# Shaping a minibinder for a flavodoxin-like protein

A methionine, set in a loop beside a tyrosine, marks this site on a flavodoxin-like domain-containing protein from Actinomycetes. Our binder is a helical miniprotein of 93 residues. Every structure and every change in binding here is a computer's assessment of a predicted interface, not a measurement.

Target sequence: MSMLVLYASKHGSTQGIAERIAVTLTAAGQRVAVRPVQDAGAIDGYDAFVIGSAVYMGHWLKPAAEFVASHRELLATRPVWLFSSGPLGTEPTDAEGKDLREASEPKETAELLAAVHPRQHRGFFGALDPSSLTLPEKALRRLPAARAIMPAGDFRDWADIEQWAKDIAEELTTGTAGEAAR

Starting binder: MKRRRRRRKRKEERKELLEIIKAVMKEYIFDDKERREKWKRVQKLFDKNKELDPDELVALLLVAAFGFEFYGSYKSRAKRYLRKIKKKKRKRR

Mutations are always in the binder, and each trial is compared with the best design so far.

## Trial 1

Q: What happens with L17S, V58A, L62R and R80I?

A: The design ranks far worse, and no reliable complex is predicted. Binder L17 and V58 had rested against target L143, and binder L62 against target I149. Shrinking or charging these side chains plausibly spoils a hydrophobic fit.

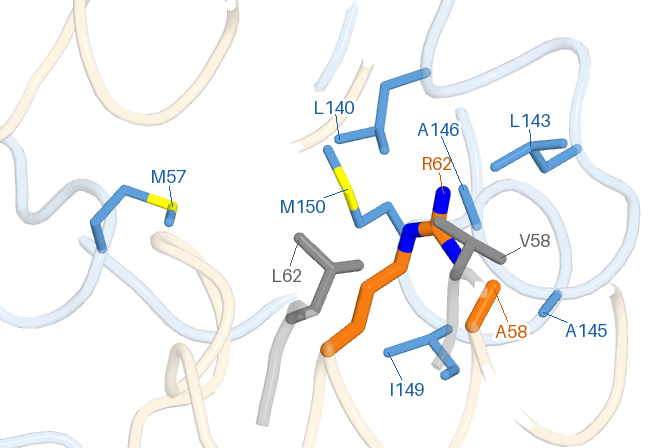
L62R and V58A near target L143, A145 and I149, with old side chains gray, new ones orange and target residues blue. Each close-up shows one of several predicted models, with close polar atoms joined by dashes; the text follows the consensus of the predictions, so the two can differ.

## Trial 2

Q: How do L17A, E34Y, F66T and Y81D fare?

A: They rank far worse, and the binder shifts. Its Y34 meets target H59 but gives up a salt bridge to K107. In helix 4, the aspartate loses the tyrosine's hold on target A145 and A148, small nonpolar residues that offer a charge little.

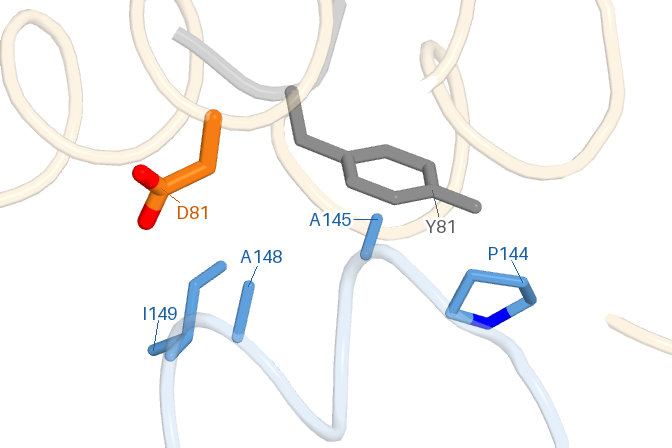
Y81D beside target P144, A145, A148 and I149.

## Trial 3

Q: What about I20W, I29T and Y71I?

A: The ranking is about the same, so the starting design stays. The tryptophan in helix 1 keeps target A139 and L140 and adds L135 and P136, while binder I71 finds target V55. Extra contact need not bring a predicted gain.

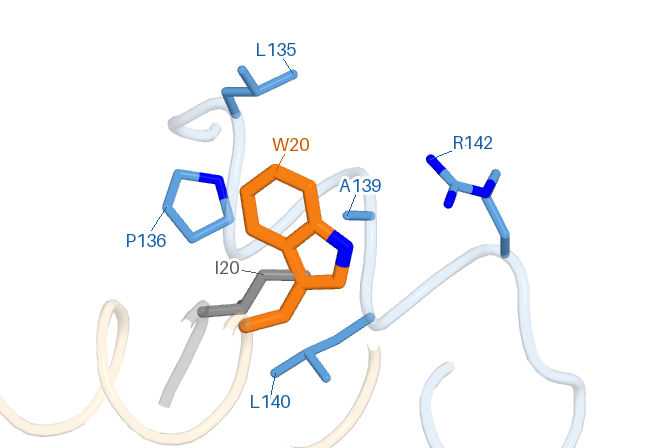
I20W with target L135, P136, A139 and L140.

## Trial 4

Q: Where do I20V, A23V and V58T leave us?

A: With a design that ranks worse. The threonine in helix 3 puts a hydroxyl among nonpolar target L143, A145 and A146, which may be costly. Binder E27 also loses its salt bridge to target K10.

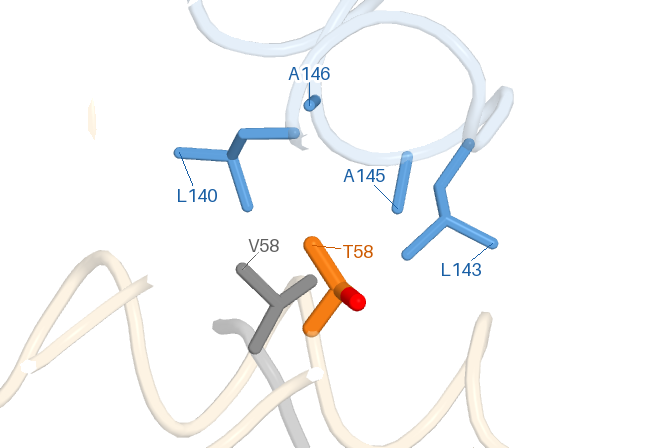
V58T among target L140, L143, A145 and A146.

## Trial 5

Q: What comes of V58F, S73A and S76D?

A: This set ranks better and is carried forward. Where valine reached target L143 and A145, phenylalanine also reaches L140, A146 and M150, apparently filling a hydrophobic hollow. Binder A73 trades a hydrogen bond to the backbone of target L88 for contact with L100. Binder D76 gains a hydrogen bond to the backbone of target A95. Any of these could contribute.

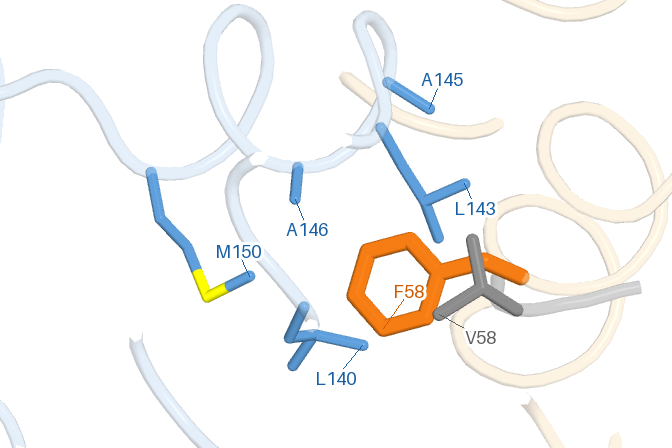
V58F with target L140, L143, A145, A146 and M150.

## Trial 6

Q: And I20L, E27W and A78P?

A: Far worse is the ranking, with no dependable placement of the binder. Its I20 had lain against target P136, A139 and L140, and its E27 had paired with target K10. Proline might disrupt helix 4, but there are no new contacts to judge by.

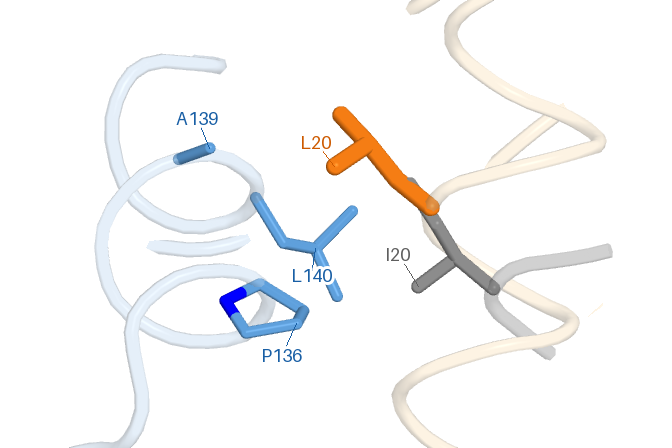
I20L near target P136, A139 and L140.

## Trial 7

Q: What do A23I, Y28F, A59V and L62I do?

A: They rank worse. Without its hydroxyl, binder residue 28 loses hydrogen bonds to target H11 and E137, though the ring still meets Y56 and L61. Binder I23 loses target P136, and binder I62 moves from target I149 to M57.

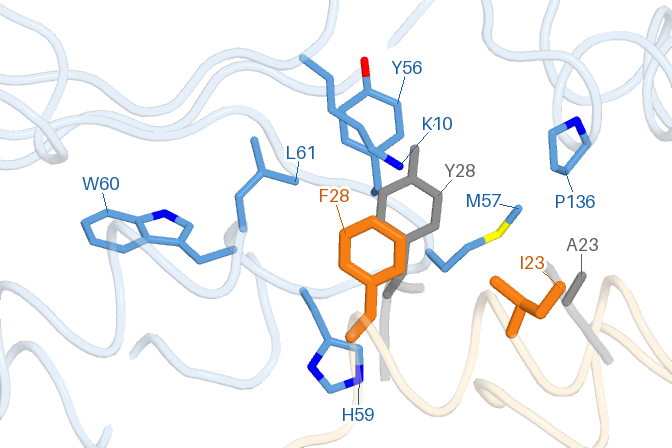
Y28F and A23I with target K10, Y56, L61 and P136.

## Trial 8

Q: Suppose we make E27D, Y71S, G72N and R77Q?

A: The result ranks far worse. Binder D27 keeps the salt bridge to target K10, but S71 lets go of target G86 and P87. Shorter and neutral, glutamine loses the arginine's salt bridge to target E91 and its hydrogen bonds to the backbone of L88 and I149.

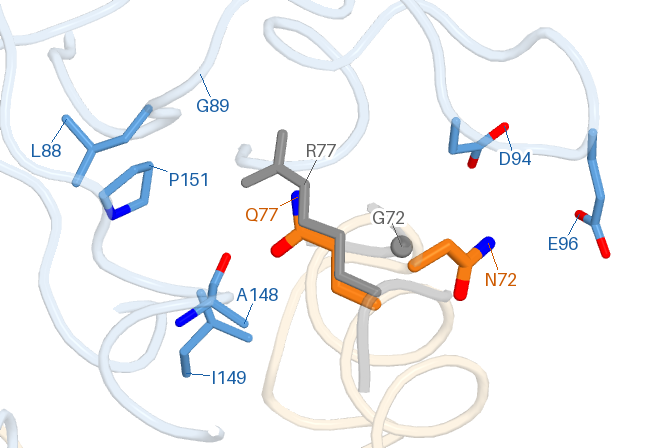
R77Q and G72N near target L88, D94, A148 and I149.

## Trial 9

Q: How does the design respond to F58M, G72N and R77H?

A: It ranks far worse, and its position on the target is uncertain. The binder gives up both the ring beside target L140 and M150 and the arginine paired with target E91. Either could matter, as could the asparagine.

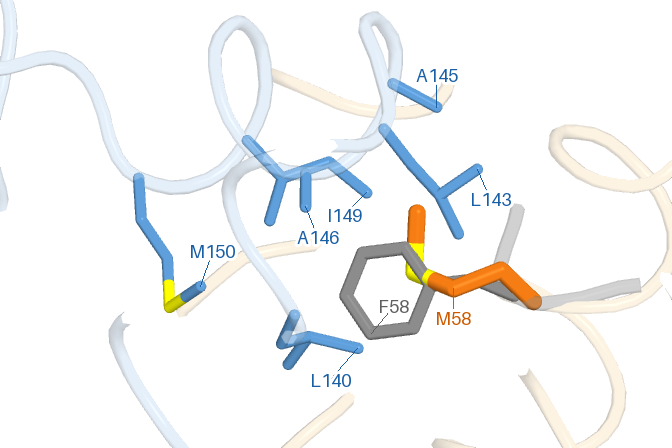
F58M near target L140, L143, A146 and M150.

## Trial 10

Q: What follows from E27K, D55E and Y74H?

A: A far worse ranking. Lysine cannot pair with target K10, and binder E55 loses a hydrogen bond to the backbone of target A145. The histidine in helix 4 touches target L100 but lacks the tyrosine's contacts with I149 and M150 and its bond to the L88 backbone.

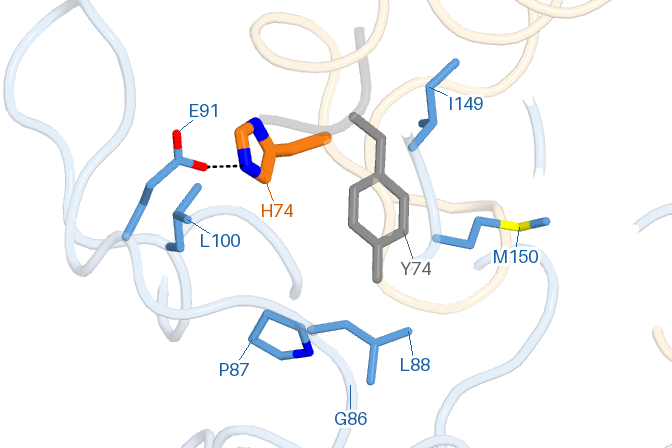
Y74H with target L88, L100, I149 and M150.

## Trial 11

Q: What of I21R, E27D and Y74H?

A: This combination ranks far worse and yields no trustworthy complex. Binder I21 had only grazed nonpolar target L140, an unlikely partner for arginine. Y74H recurs, suggesting that tyrosine matters there, though it never changes alone.

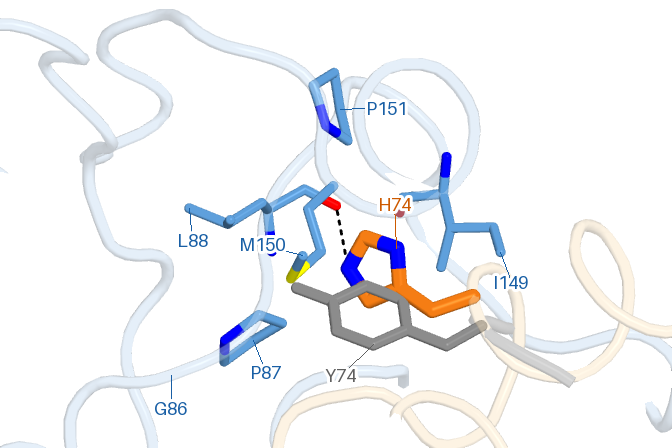
Y74H near target L88, I149 and M150.

## Trial 12

Q: How do E27M, F30Y, E69D and G72P compare?

A: They rank better, and all are kept. Binder M27 exchanges the salt bridge to target K10 for contact with T134, P136 and E137, so that bridge appears dispensable. Binder Y30 keeps target K62, adds H59 and hydrogen-bonds to E108.

Binder D69, in a loop that had only brushed the target here, now contacts target M57, bonds backbone to backbone with G58 and forms a salt bridge with K107. Binder P72 settles against target D94 and A103 and may steady the start of helix 4. The credit cannot be divided.

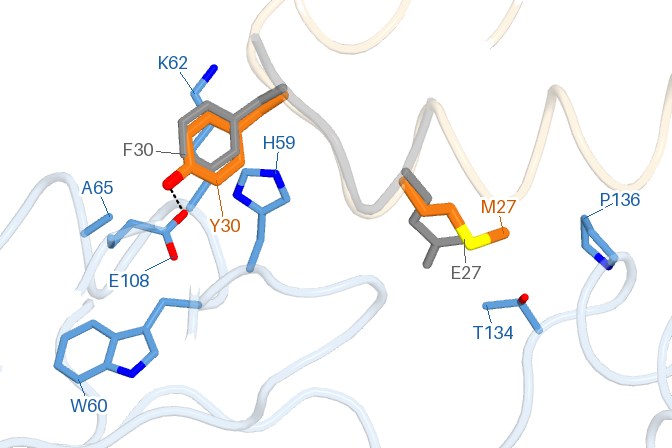
F30Y and E27M with target H59, K62, E108, T134 and P136.

## Trial 13

Q: Now D55I, D69E, F70H and Y71V?

A: These rank far worse. Binder I55 loses the hydrogen bond to target A145, E69 only skims target K107, and H70 leaves target M57 for G58 and K107. Valine cannot supply the tyrosine's bond to the target G86 backbone, and also loses V55 and P87.

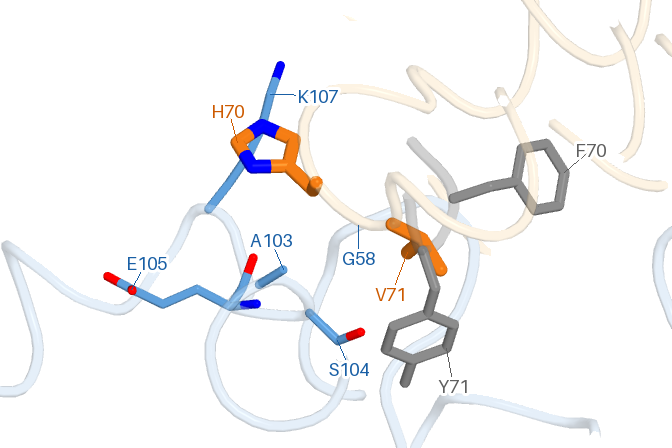
F70H and Y71V near target G58, A103, S104 and K107, with the old binder laid onto the new pose.

## Trial 14

Q: What is the effect of K38T, F70H, P72I and A78S?

A: The design ranks worse, even though binder residue 38 no longer holds a positive charge near target K107. Binder H70 loses target M57, which probably suits a nonpolar ring, and binder I72 swaps target A103 for A95.

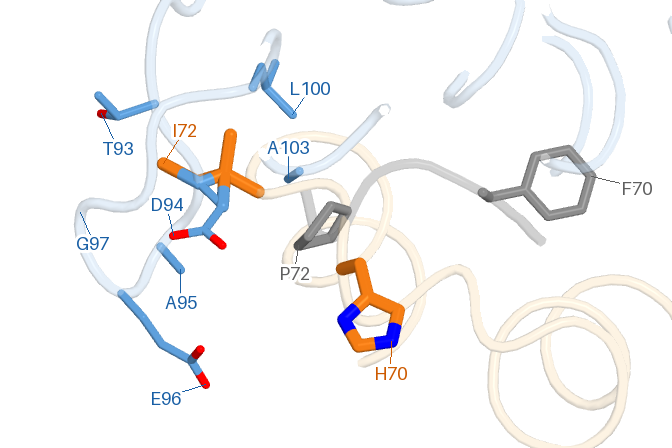
P72I and F70H near target D94, A95, L100 and A103, with the old binder laid onto the new pose.

## Trial 15

Q: Where do E16R, L17M and D55N land?

A: They rank worse. Binder M17 gains contact with target R142 and L143, and N55 keeps the bond to the target A145 backbone. Reversing the charge at binder position 16 breaks a salt bridge to target R142, a plausible cost.

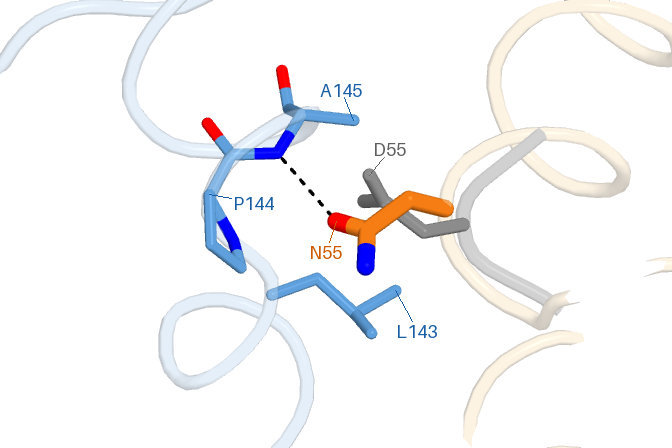
D55N beside target L143, P144 and A145.

## Trial 16

Q: What happens to the design with D76I, R77F and Y81W?

A: It ranks far worse, and the binder moves. Its I76 and F77 lose the hydrogen bonds to target A95, L88 and I149 and the salt bridge to E91. Binder W81 retains only target A145. Nonpolar bulk seems a poor substitute for these polar links.

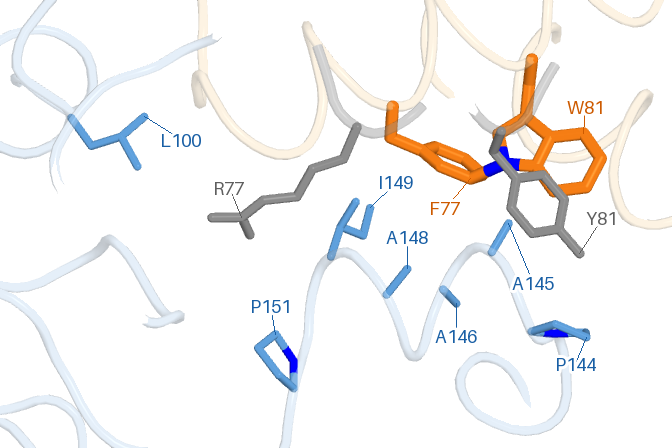
R77F and Y81W with target P144, A145, A148 and I149.

## Trial 17

Q: How about F66Y, Y71F and R77Q?

A: The trio ranks far worse. Binder Y66 stays against target M57, but F71, lacking a hydroxyl, loses its bond to target G86 and turns to M57. Binder Q77 still meets target I149, without the arginine's polar links.

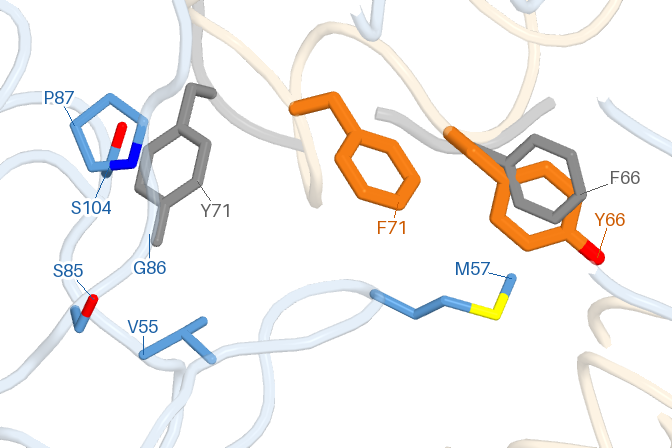
Y71F and F66Y near target V55, M57, G86 and P87.

## Trial 18

Q: What do Y71I, P72W and Y81E bring?

A: The design ranks far worse. Binder I71 makes no lasting contact, and W72 leaves target D94 and A103. Binder E81 still meets target P144, A145 and A148, but brings them a charge. Y71I was part of a neutral set in trial 3, so its effect may depend on context.

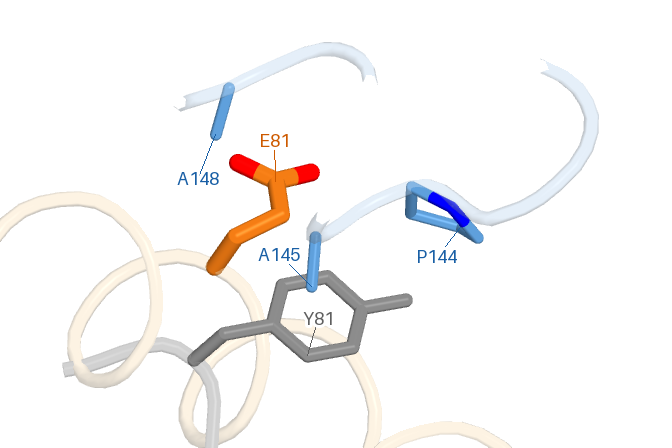
Y81E against target P144, A145 and A148.

## What this target wants

The best design overall comes from trial 12 and carries E27M, F30Y, V58F, E69D, G72P, S73A and S76D. It ranks far better than the start, with a confidently predicted interface.

Final binder: MKRRRRRRKRKEERKELLEIIKAVMKMYIYDDKERREKWKRVQKLFDKNKELDPDELFALLLVAAFGFDFYPAYKDRAKRYLRKIKKKKRKRR

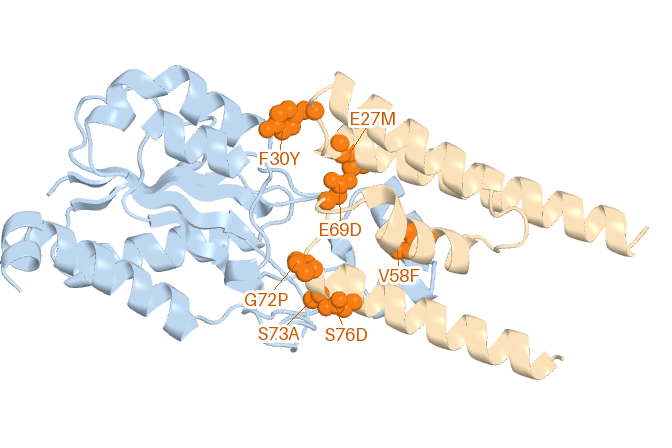
The final complex, with the target pale blue, the binder pale orange and side chains that differ from the start as orange spheres.

Mutations came in groups, so each preference is an inference. The predictions favor hydrophobic cover along the target's stretch from P136 to M150: binder I20, M27 and L62, an aromatic F58, and Y81. They favor binder F66 and F70 around target M57.

They also favor tyrosines that both pack and hydrogen-bond: binder Y28 to target E137, Y30 to E108, Y71 to G86 and Y74 to L88. Charges fare well where they have partners, as binder E16 does with target R142, D69 with K107 and R77 with E91. Binder D55 and D76 bond to the target's backbone, while P72 and A73 fit compactly by target A103 and L100.

The predictions argue against small or polar side chains at binder position 58, histidine at 70 or 74, acids at 81, removing the hydroxyl of Y28, and replacing R77, whose every substitution belongs to a design that ranks far worse.